Antibody side chains at a bacterial zinc finger domain

A tryptophan, the only one in the site, lay in a loop at the end of a stretch rich in tyrosine, cysteine and charged residues. The target was a bacterial DNA topoisomerase type IA zinc finger domain-containing protein, possibly just one domain of it, and the binder was an antibody Fv. All structures here were predicted, and every verdict on binding was computed from their interfaces rather than measured.

Target sequence: MTETCDKCGGPMKVKRGRFGKFLACANYPQCKSVKPLTTGVACPEPGCTGQLTSRRTKRGKAFYSCSRYPDCKYAIWNKPVKQKCDGCGAPFLVEKYTKAKGAHLACPKCKWEPPKAGEAKP

Starting design: VH: EVKLVESGGGLVKPGGSLKLSCTASGISYLPFLMSWVRQIPEKRLEWVASIRDSGKAFYPDSVKGRFTISRDNVRNILYLQMSSLRSEDTALYYCARLHDNGYWGQGTLVTVSS VL: DIVMTQAAFSNPVTLGTSASISCRSTKSLLDFNEDTFLYWYLQKPGQSPQLLIYQVSNRASGVPDRFSSSGSGTDFTLRISRVEAEDVGVYYCAQSYSYPYTFGGGTKLEIK

Predicted structure:
């Protein structure tokens, strides 16, 4: 999937800036259009129309906050994944890492975890 | 040039109702949070309502249940429906976009007096 | 609710000198996104409030660089270098960290 520039019709490229990754028009500097890099996950705040976007703290730690910021201040540390929780119905899971489990998914609300991908059952 | 213009203020008796409007030029209300803020003459400012582009609204306890903020995103108009008005609601009412480069209207005066 | 506190009057200042206006909140205004939701407004006589500073340190469009602001946590200061006659008015601090949004009582800038 290729993002298209709203201003000039050219392709968008992922760039790294002071506050994390974003989309910028490939025709920069002739076209200075930019967009936030979204996760595709809807913001969970009631009545919010935004999506969660990737950002970084001033010290470089990644986090995820609403594209309607600052009108909506929702933010979380873990990367959201567009997959509904089967435990409580929450609209997304988050990526976690532990030494024991490695990378896995968990519900940020009820802590339900889906079965691991690629794990065969007898 | 950005302009917000409020209208609909006036004199009303306690218990009465009034509907304020705010029109904008030079900006779109979408996708922004829009707000009403009131000012008792020569005194403090008080936030009275905010509304997201979706229509989700927020109110302080002082007006909750009596005031309803709404918006027409197509015509770019913000409304404040005020009911069960009290003398302490007497104020100059501003339409505002509070975040980022904030914008305020000139205000419309509401006087609640018997 | 977060209470914003200001003195009602600044110390009177001579034109061309510096003024400082203090504001204190009852709770930290720092959010998860590492922005501090403290705002400064000027209301000149007979006018509506106008935004001077957003999120502590950012000047609004068209605001001269002689206006600056600093602070963290709960204590904030607006500084006006080289005060001019047009700076007369009431200065409000405000927070939009959490609902209900609240304003300070205003500080009137006085010229000697």
């Amino acid at each position: 999937m290729t993002e298209t520039c709203d201003k000039c019709g050219g392709p968008m490229k992922v760039k790294r800036g002071r506050f994390g990754k974003f989309l910028a028009c490939a025709n920069y500097p002739q076209c200075k259009s930019v967009k936030p890099l979204t996760t595709g996950v809807a913001c969970p705040e009631p009545g919010c129309t935004g999506q969660l976007t990737s950002r970084r703290t001033k010290r470089g730690k990644a986090f995820y906050s609403c594209s309607r910021y600052p009108d909506c201040k929702y933010a979380i540390w873990n990367k959201p994944v567009k997959q509904k929780c089967d435990g409580c119905g929450a609209p997304f899971l988050v990526e976690k890492y532990t030494k024991a489990k490695g990378a896995h998914l968990a519900c940020p609300k009820c802590k339900w975890e889906p079965p691991k991908a690629g794990e065969a059952k007898p | 040039e950005v302009k917000l213009v409020e209208s609909g203020g006036g004199l009303v008796k306690p218990g009465g109702s009034l509907k304020l409007s705010c029109t904008a030029s030079g900006i779109s209300y979408l996708p922004f949070l829009m707000s009403w803020v009131r000012q008792i003459p020569e005194k403090r400012l008080e936030w009275v309502a905010s509304i997201r582009d979706s229509g989700k609204a927020f109110y302080p306890d002082s007006v909750k249940g009596r005031f309803t903020i709404s918006r027409d995103n197509v015509r770019n108009i913000l409304y404040l429906q005020m009911s069960s008005l009290r003398s302490e609601d007497t104020a100059l009412y501003y339409c505002a976009r509070l975040h980022d480069n904030g914008y305020w209207g000139q205000g419309t005066l509401v006087t609640v007096s018997s | 609710d977060i209470v914003m506190t200001q003195a009602a009057f600044s110390n009177p200042v001579t034109l061309g000198t510096s003024a400082s206006i203090s504001c204190r909140s009852t709770k930290s205004l720092l959010d998860f996104n590492e922005d501090t939701f403290l705002y400064w407004y000027l209301q000149k006589p007979g006018q509506s409030p106008q935004l001077l500073i957003y999120q502590v340190s950012n000047r609004a469009s068209g605001v001269p660089d002689r206006f600056s602001s600093s602070g963290s946590g709960t204590d904030f200061t607006l500084r006006i270098s080289r005060v001019e006659a047009e700076d007369v008015g009431v200065y409000y601090c405000a927070q939009s960290y959490s609902y209900p949004y609240t304003f300070g009582g205003g500080t009137k800038l006085e010229i000697k």

Numbering runs sequentially along each chain rather than by an antibody scheme. Binder residues carry VH or VL, and unmarked residues are the target's. At the outset, the VH loops faced target loop residues G47, T49, R68, P70 and D71. CDR-L1 reached strand residues R55, T57, F63 and S65, along with Y69 and the loop from K73 to W77. Each trial was compared with the parent sequence, the best design up to that point.

Trial 1. With VH S54→Y, in CDR-H2, affinity was estimated to be lower than that of the parent sequence. The serine had hydrogen-bonded to the backbone of G47, whereas the tyrosine could not be placed with confidence. A large ring may fit poorly where a small hydroxyl approached the target's main chain, though no reliable structure showed this.

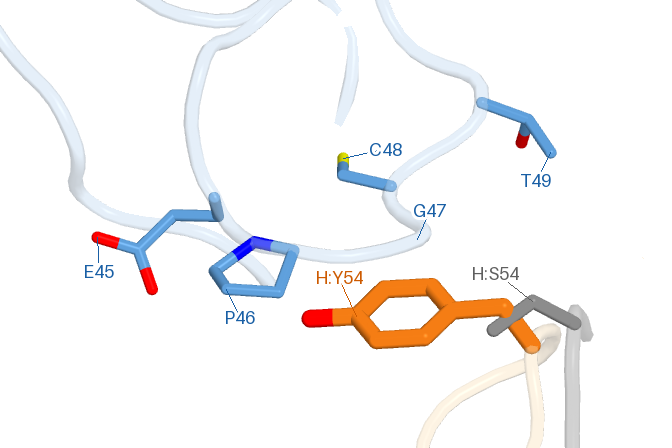
VH S54→Y beside target residues E45 to T49, with the old side chain gray, the new one orange and the target's residues blue. Throughout, dashed lines are the polar contacts of just the one model drawn; the text follows the consensus of the predictions, so the two can differ.

Trial 2. The model suggested that VH D100→N, in CDR-H3, enhanced recognition of the target. The aspartate had rested against P70, which the asparagine only grazed, and VH D53 gained packing against T49. These contacts hardly explained the result, although removing a negative charge in the neighborhood of D71 may have helped. The replacement was carried forward.

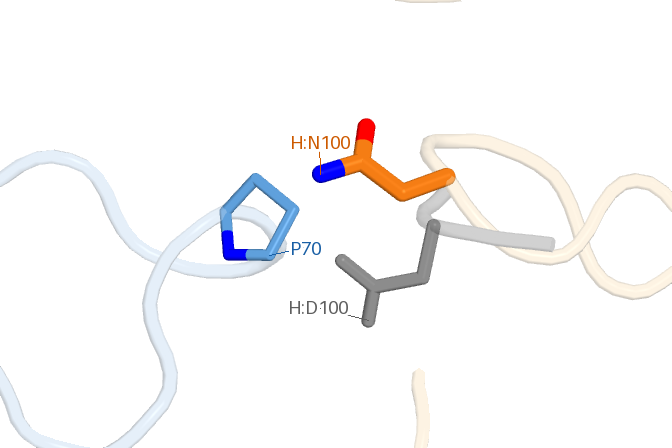
VH D100→N near target P70, with the old binder laid onto the new pose.

Trial 3. Against the parent sequence, VH H99→F, in CDR-H3, likely lost by a wide margin on predicted binding. The histidine had lain against P70 and D71 and hydrogen-bonded to D71, while the variant gave no trustworthy pose. Phenylalanine retains a ring but lacks polar nitrogens, so the bond to D71 was probably the important loss.

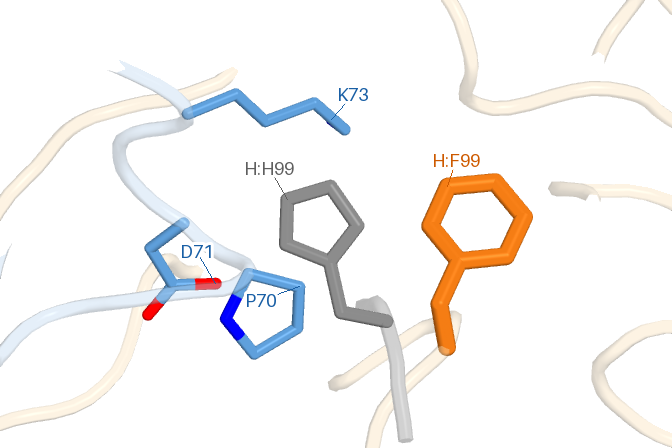
VH H99→F with target P70, D71 and K73.

Trial 4. VL N33→H, in CDR-L1, read as a gain for predicted binding. The asparagine had contacted F63 and Y69 and hydrogen-bonded to S65 and the K73 backbone. Histidine gave up the backbone bond but kept the one to S65, and nestled among F63, S65, Y69 and K73. Its polar ring seemed to suit this mix of aromatic and hydroxyl groups. Although VL D31 lost packing against K73 and VL D35 against Y69, the replacement joined the parent sequence.

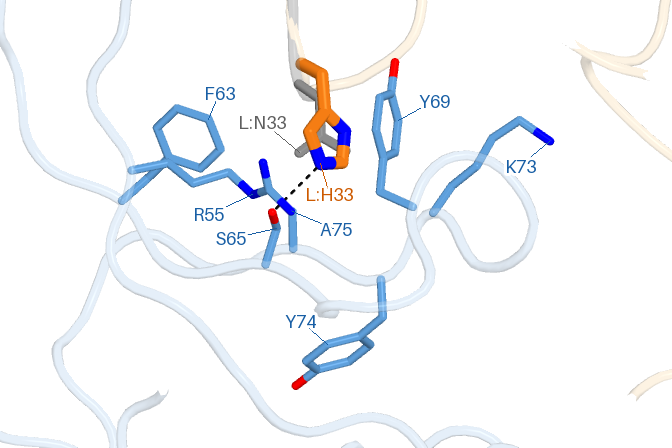
VL N33→H among target residues including F63, S65, Y69 and K73.

Trial 5. The affinity of the VL E34→Q variant was estimated to be close to that of the parent sequence. This CDR-L1 glutamate had touched T57 and hydrogen-bonded to the K58 backbone, whereas glutamine held no lasting contact. Those interactions apparently contributed little, and the parent sequence stood.

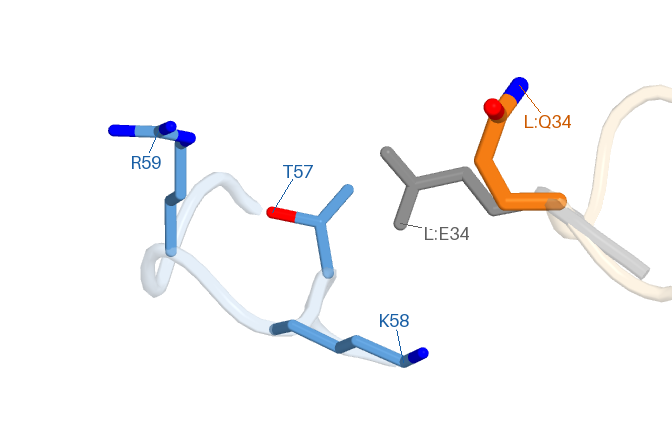
VL E34→Q beside target T57, K58 and R59.

Trial 6. Modelling suggested that VL H33→L severely hindered recognition. Leucine kept the contact with F63 but traded S65, Y69 and K73 for A75 and W77, and it could not hydrogen-bond to S65. VL F32 also came away from F63 and I76, and VH K56 from G47. Since asparagine and histidine had both made the bond to S65, the position appeared to need polarity as well as packing.

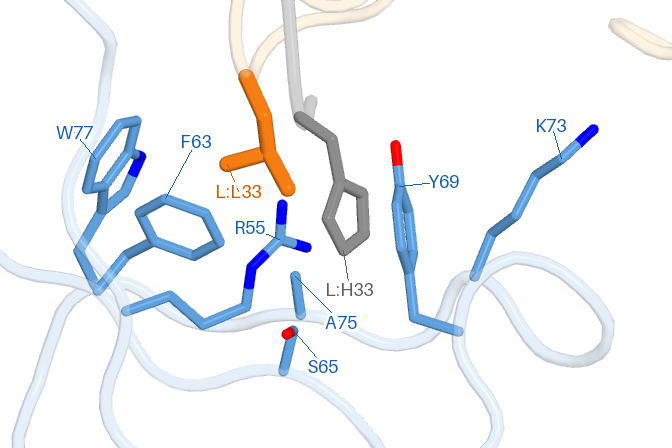
VL H33→L with target F63, S65, Y69, K73, A75 and W77.

Trial 7. VL D31→V, in CDR-L1, likely tied with the parent sequence on predicted binding. The aspartate had only brushed Y69 and K73, whereas valine packed against K73. VL E34 gained contact with K58, and VL D35 gained a salt bridge to K58 and packing against Y69. However, VL H33 lost its F63 contact and S65 bond, and VH K56 left G47. Gains and losses may have cancelled, and the valine was not kept.

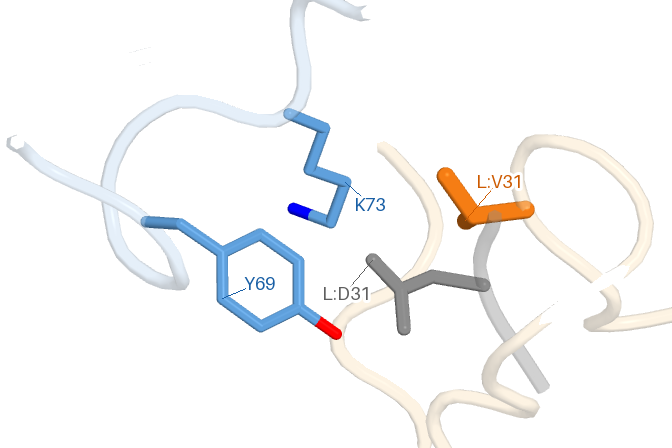
VL D31→V near target Y69 and K73.

Trial 8. VL F32→R, in CDR-L1, came out as a loss for predicted binding. The phenylalanine had spread across F63, A75, I76 and W77. Arginine reached only A75, packing against it and hydrogen-bonding to its backbone. A flexible, charged side chain was presumably a poor substitute for a ring on this hydrophobic patch.

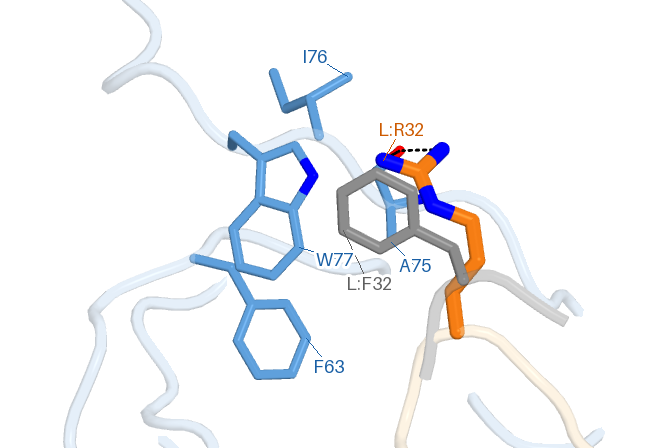
VL F32→R facing target F63, A75, I76 and W77.

Trial 9. For VH D53→N, in CDR-H2, affinity was estimated to be far below that of the parent sequence. The aspartate had packed and hydrogen-bonded with T49 and formed a salt bridge with R68. Asparagine scarcely reached T49, and VH P31 also lost R68. New hydrogen bonds from VH R52 to the P46 backbone and from VL D31 to Y69 did not compensate. Because the two side chains are nearly the same shape, the result pointed to the negative charge.

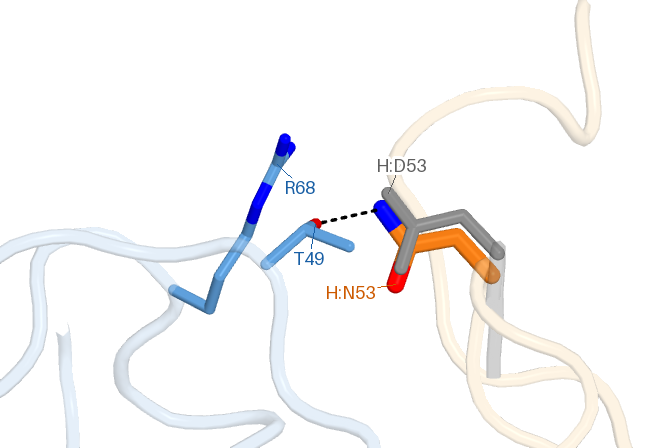
VH D53→N with target T49 and R68.

Trial 10. The model suggested that VL F32→S hindered recognition. Serine made no persistent contact, leaving F63, A75, I76 and W77 without the ring that had covered them. A small polar residue and a long charged one had now both fallen short, which implied that the patch favored a broad nonpolar surface.

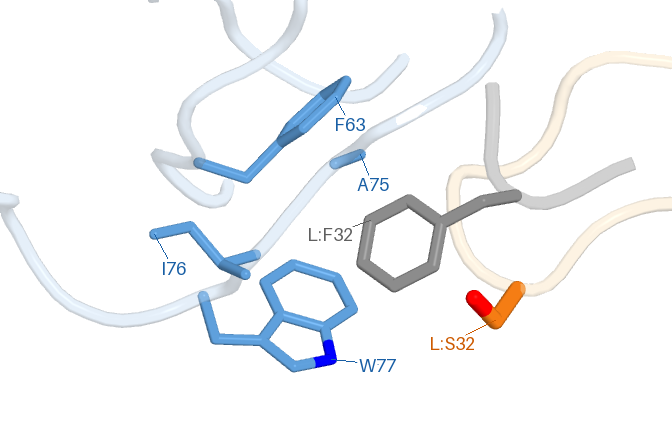
VL F32→S opposite target F63, A75, I76 and W77.

Trial 11. Against the parent sequence, VH D53→Y likely lost on predicted binding. Tyrosine made only glancing contact with T49, with neither the hydrogen bond nor the salt bridge to R68. VH F32 left D6, and VL Y97 lost its backbone bond to K73. New packing of VH R52 against C48 and C72, and of VH K56 against P46, may have made the setback milder than with asparagine.

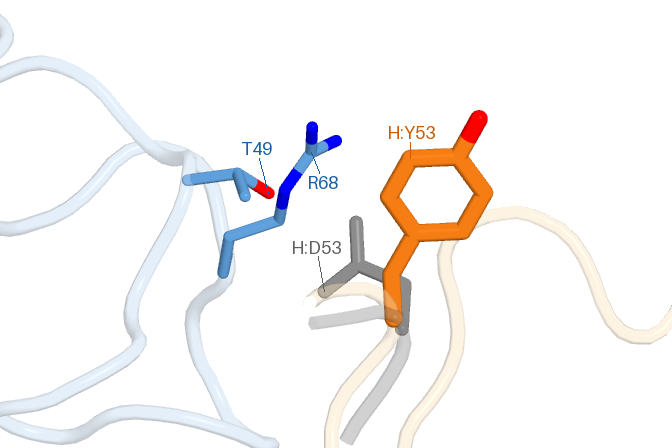
VH D53→Y near target T49 and R68.

Trial 12. VH D53→A amounted to a large loss for predicted binding. Alanine held on to neither T49 nor R68, and VL H33 slipped from K73. As in trial 9, VH R52 bonded to the P46 backbone and VL D31 to Y69, without rescuing the design. Every substitute for the aspartate had also relieved a close approach of like charges between VH R52 and R68, yet each had fared worse, apparently for want of the carboxylate.

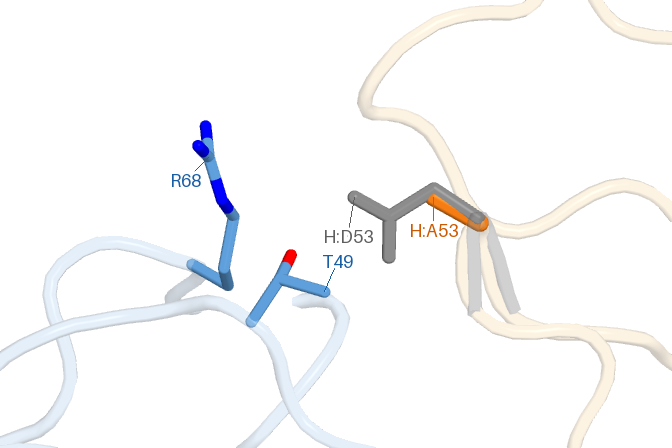
VH D53→A beside target T49 and R68.

Trial 13. The estimated affinity of the VL D35→Y variant was much lower than that of the parent sequence. This CDR-L1 aspartate had hydrogen-bonded to Y69, whereas tyrosine merely leaned against it. The backbone bond from VL Y97 to K73 also disappeared. The hydroxyl of Y69 seemed better served by a compact acceptor than by another ring.

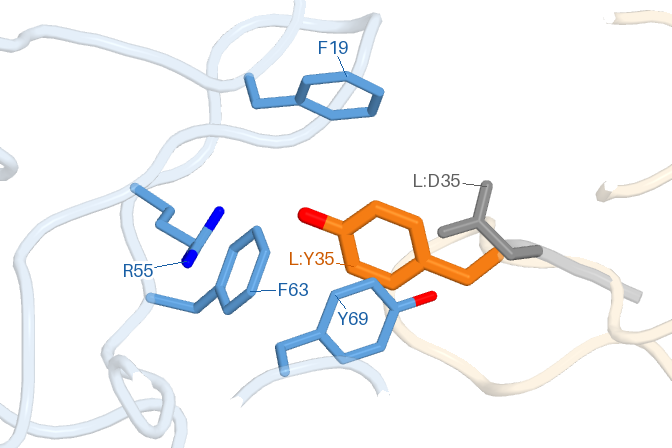
VL D35→Y with target F19, R55, F63 and Y69.

Trial 14. Modelling suggested that VH K56→Y, in CDR-H2, enhanced recognition. Lysine had contacted only G47, while tyrosine covered both P46 and G47. VH R52 now packed against G47 and C48, hydrogen-bonded to the P46 backbone and no longer sat close to the like charge of R68. Aromatic rings often lie well against proline and glycine, which may explain the gain. The replacement was carried forward.

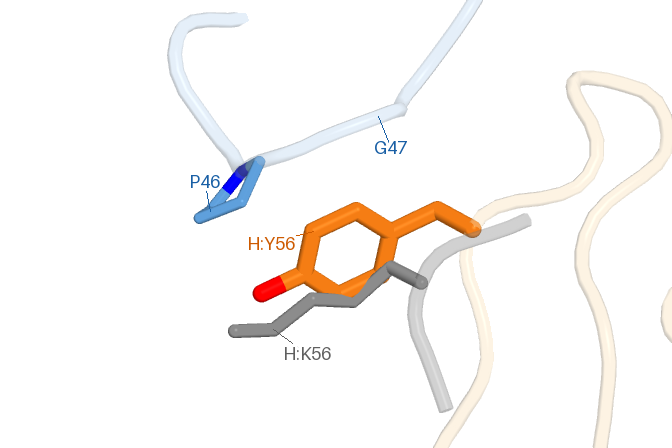
VH K56→Y at target P46 and G47.

Trial 15. VH F32→H, in CDR-H1, likely tied with the parent sequence on predicted binding. Phenylalanine had rested against D6, whereas histidine packed and hydrogen-bonded with R68, and VH R97 gained a salt bridge to D71. Meanwhile VH P31 lost its R68 contact and VH D53 its salt bridge. R68 seemed simply to have exchanged partners, and the replacement was not kept.

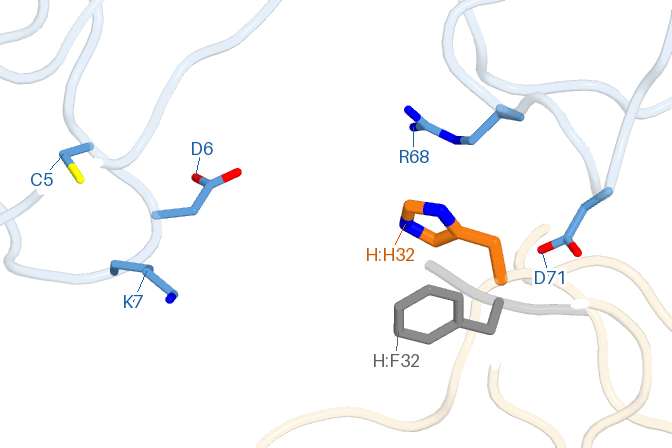
VH F32→H with target C5, D6, K7, R68 and D71.

The best design overall came from trial 14 and carried VH K56→Y / VH D100→N / VL N33→H. Its predicted binding was far better than that of the starting design, although its modelled interface was only moderately confident.

Final design: VH: EVKLVESGGGLVKPGGSLKLSCTASGISYLPFLMSWVRQIPEKRLEWVASIRDSGYAFYPDSVKGRFTISRDNVRNILYLQMSSLRSEDTALYYCARLHNNGYWGQGTLVTVSS VL: DIVMTQAAFSNPVTLGTSASISCRSTKSLLDFHEDTFLYWYLQKPGQSPQLLIYQVSNRASGVPDRFSSSGSGTDFTLRISRVEAEDVGVYYCAQSYSYPYTFGGGTKLEIK

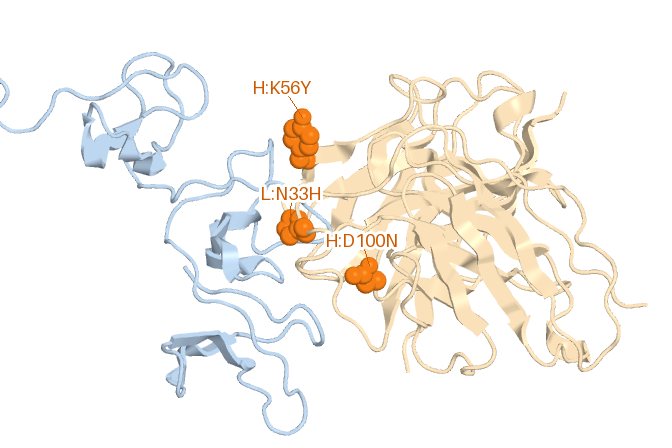
The whole final complex, with the target pale blue, the binder pale orange and the side chains that differ from the start as orange spheres.

On the VH side, the predictions favored a carboxylate at VH 53 facing T49 and R68, a hydrogen-bonding histidine at VH 99 against P70 and D71, and an aromatic ring at VH 56 over P46 and G47. They also preferred small serine to tyrosine at VH 54, and neutral asparagine to aspartate at VH 100. On the VL side, they favored a hydrophobic ring at VL 32 over F63, A75, I76 and W77, a polar ring at VL 33 reaching S65, and a compact acceptor at VL 35 for Y69. VL 31, VL 34 and VH 32 each tolerated the replacement tried. What the predictions advised against was removing the charge at VH 53, putting a polar or charged residue at VL 32, and trading the hydrogen bonds at VH 54, VH 99, VL 33 or VL 35 for bulk or hydrophobicity.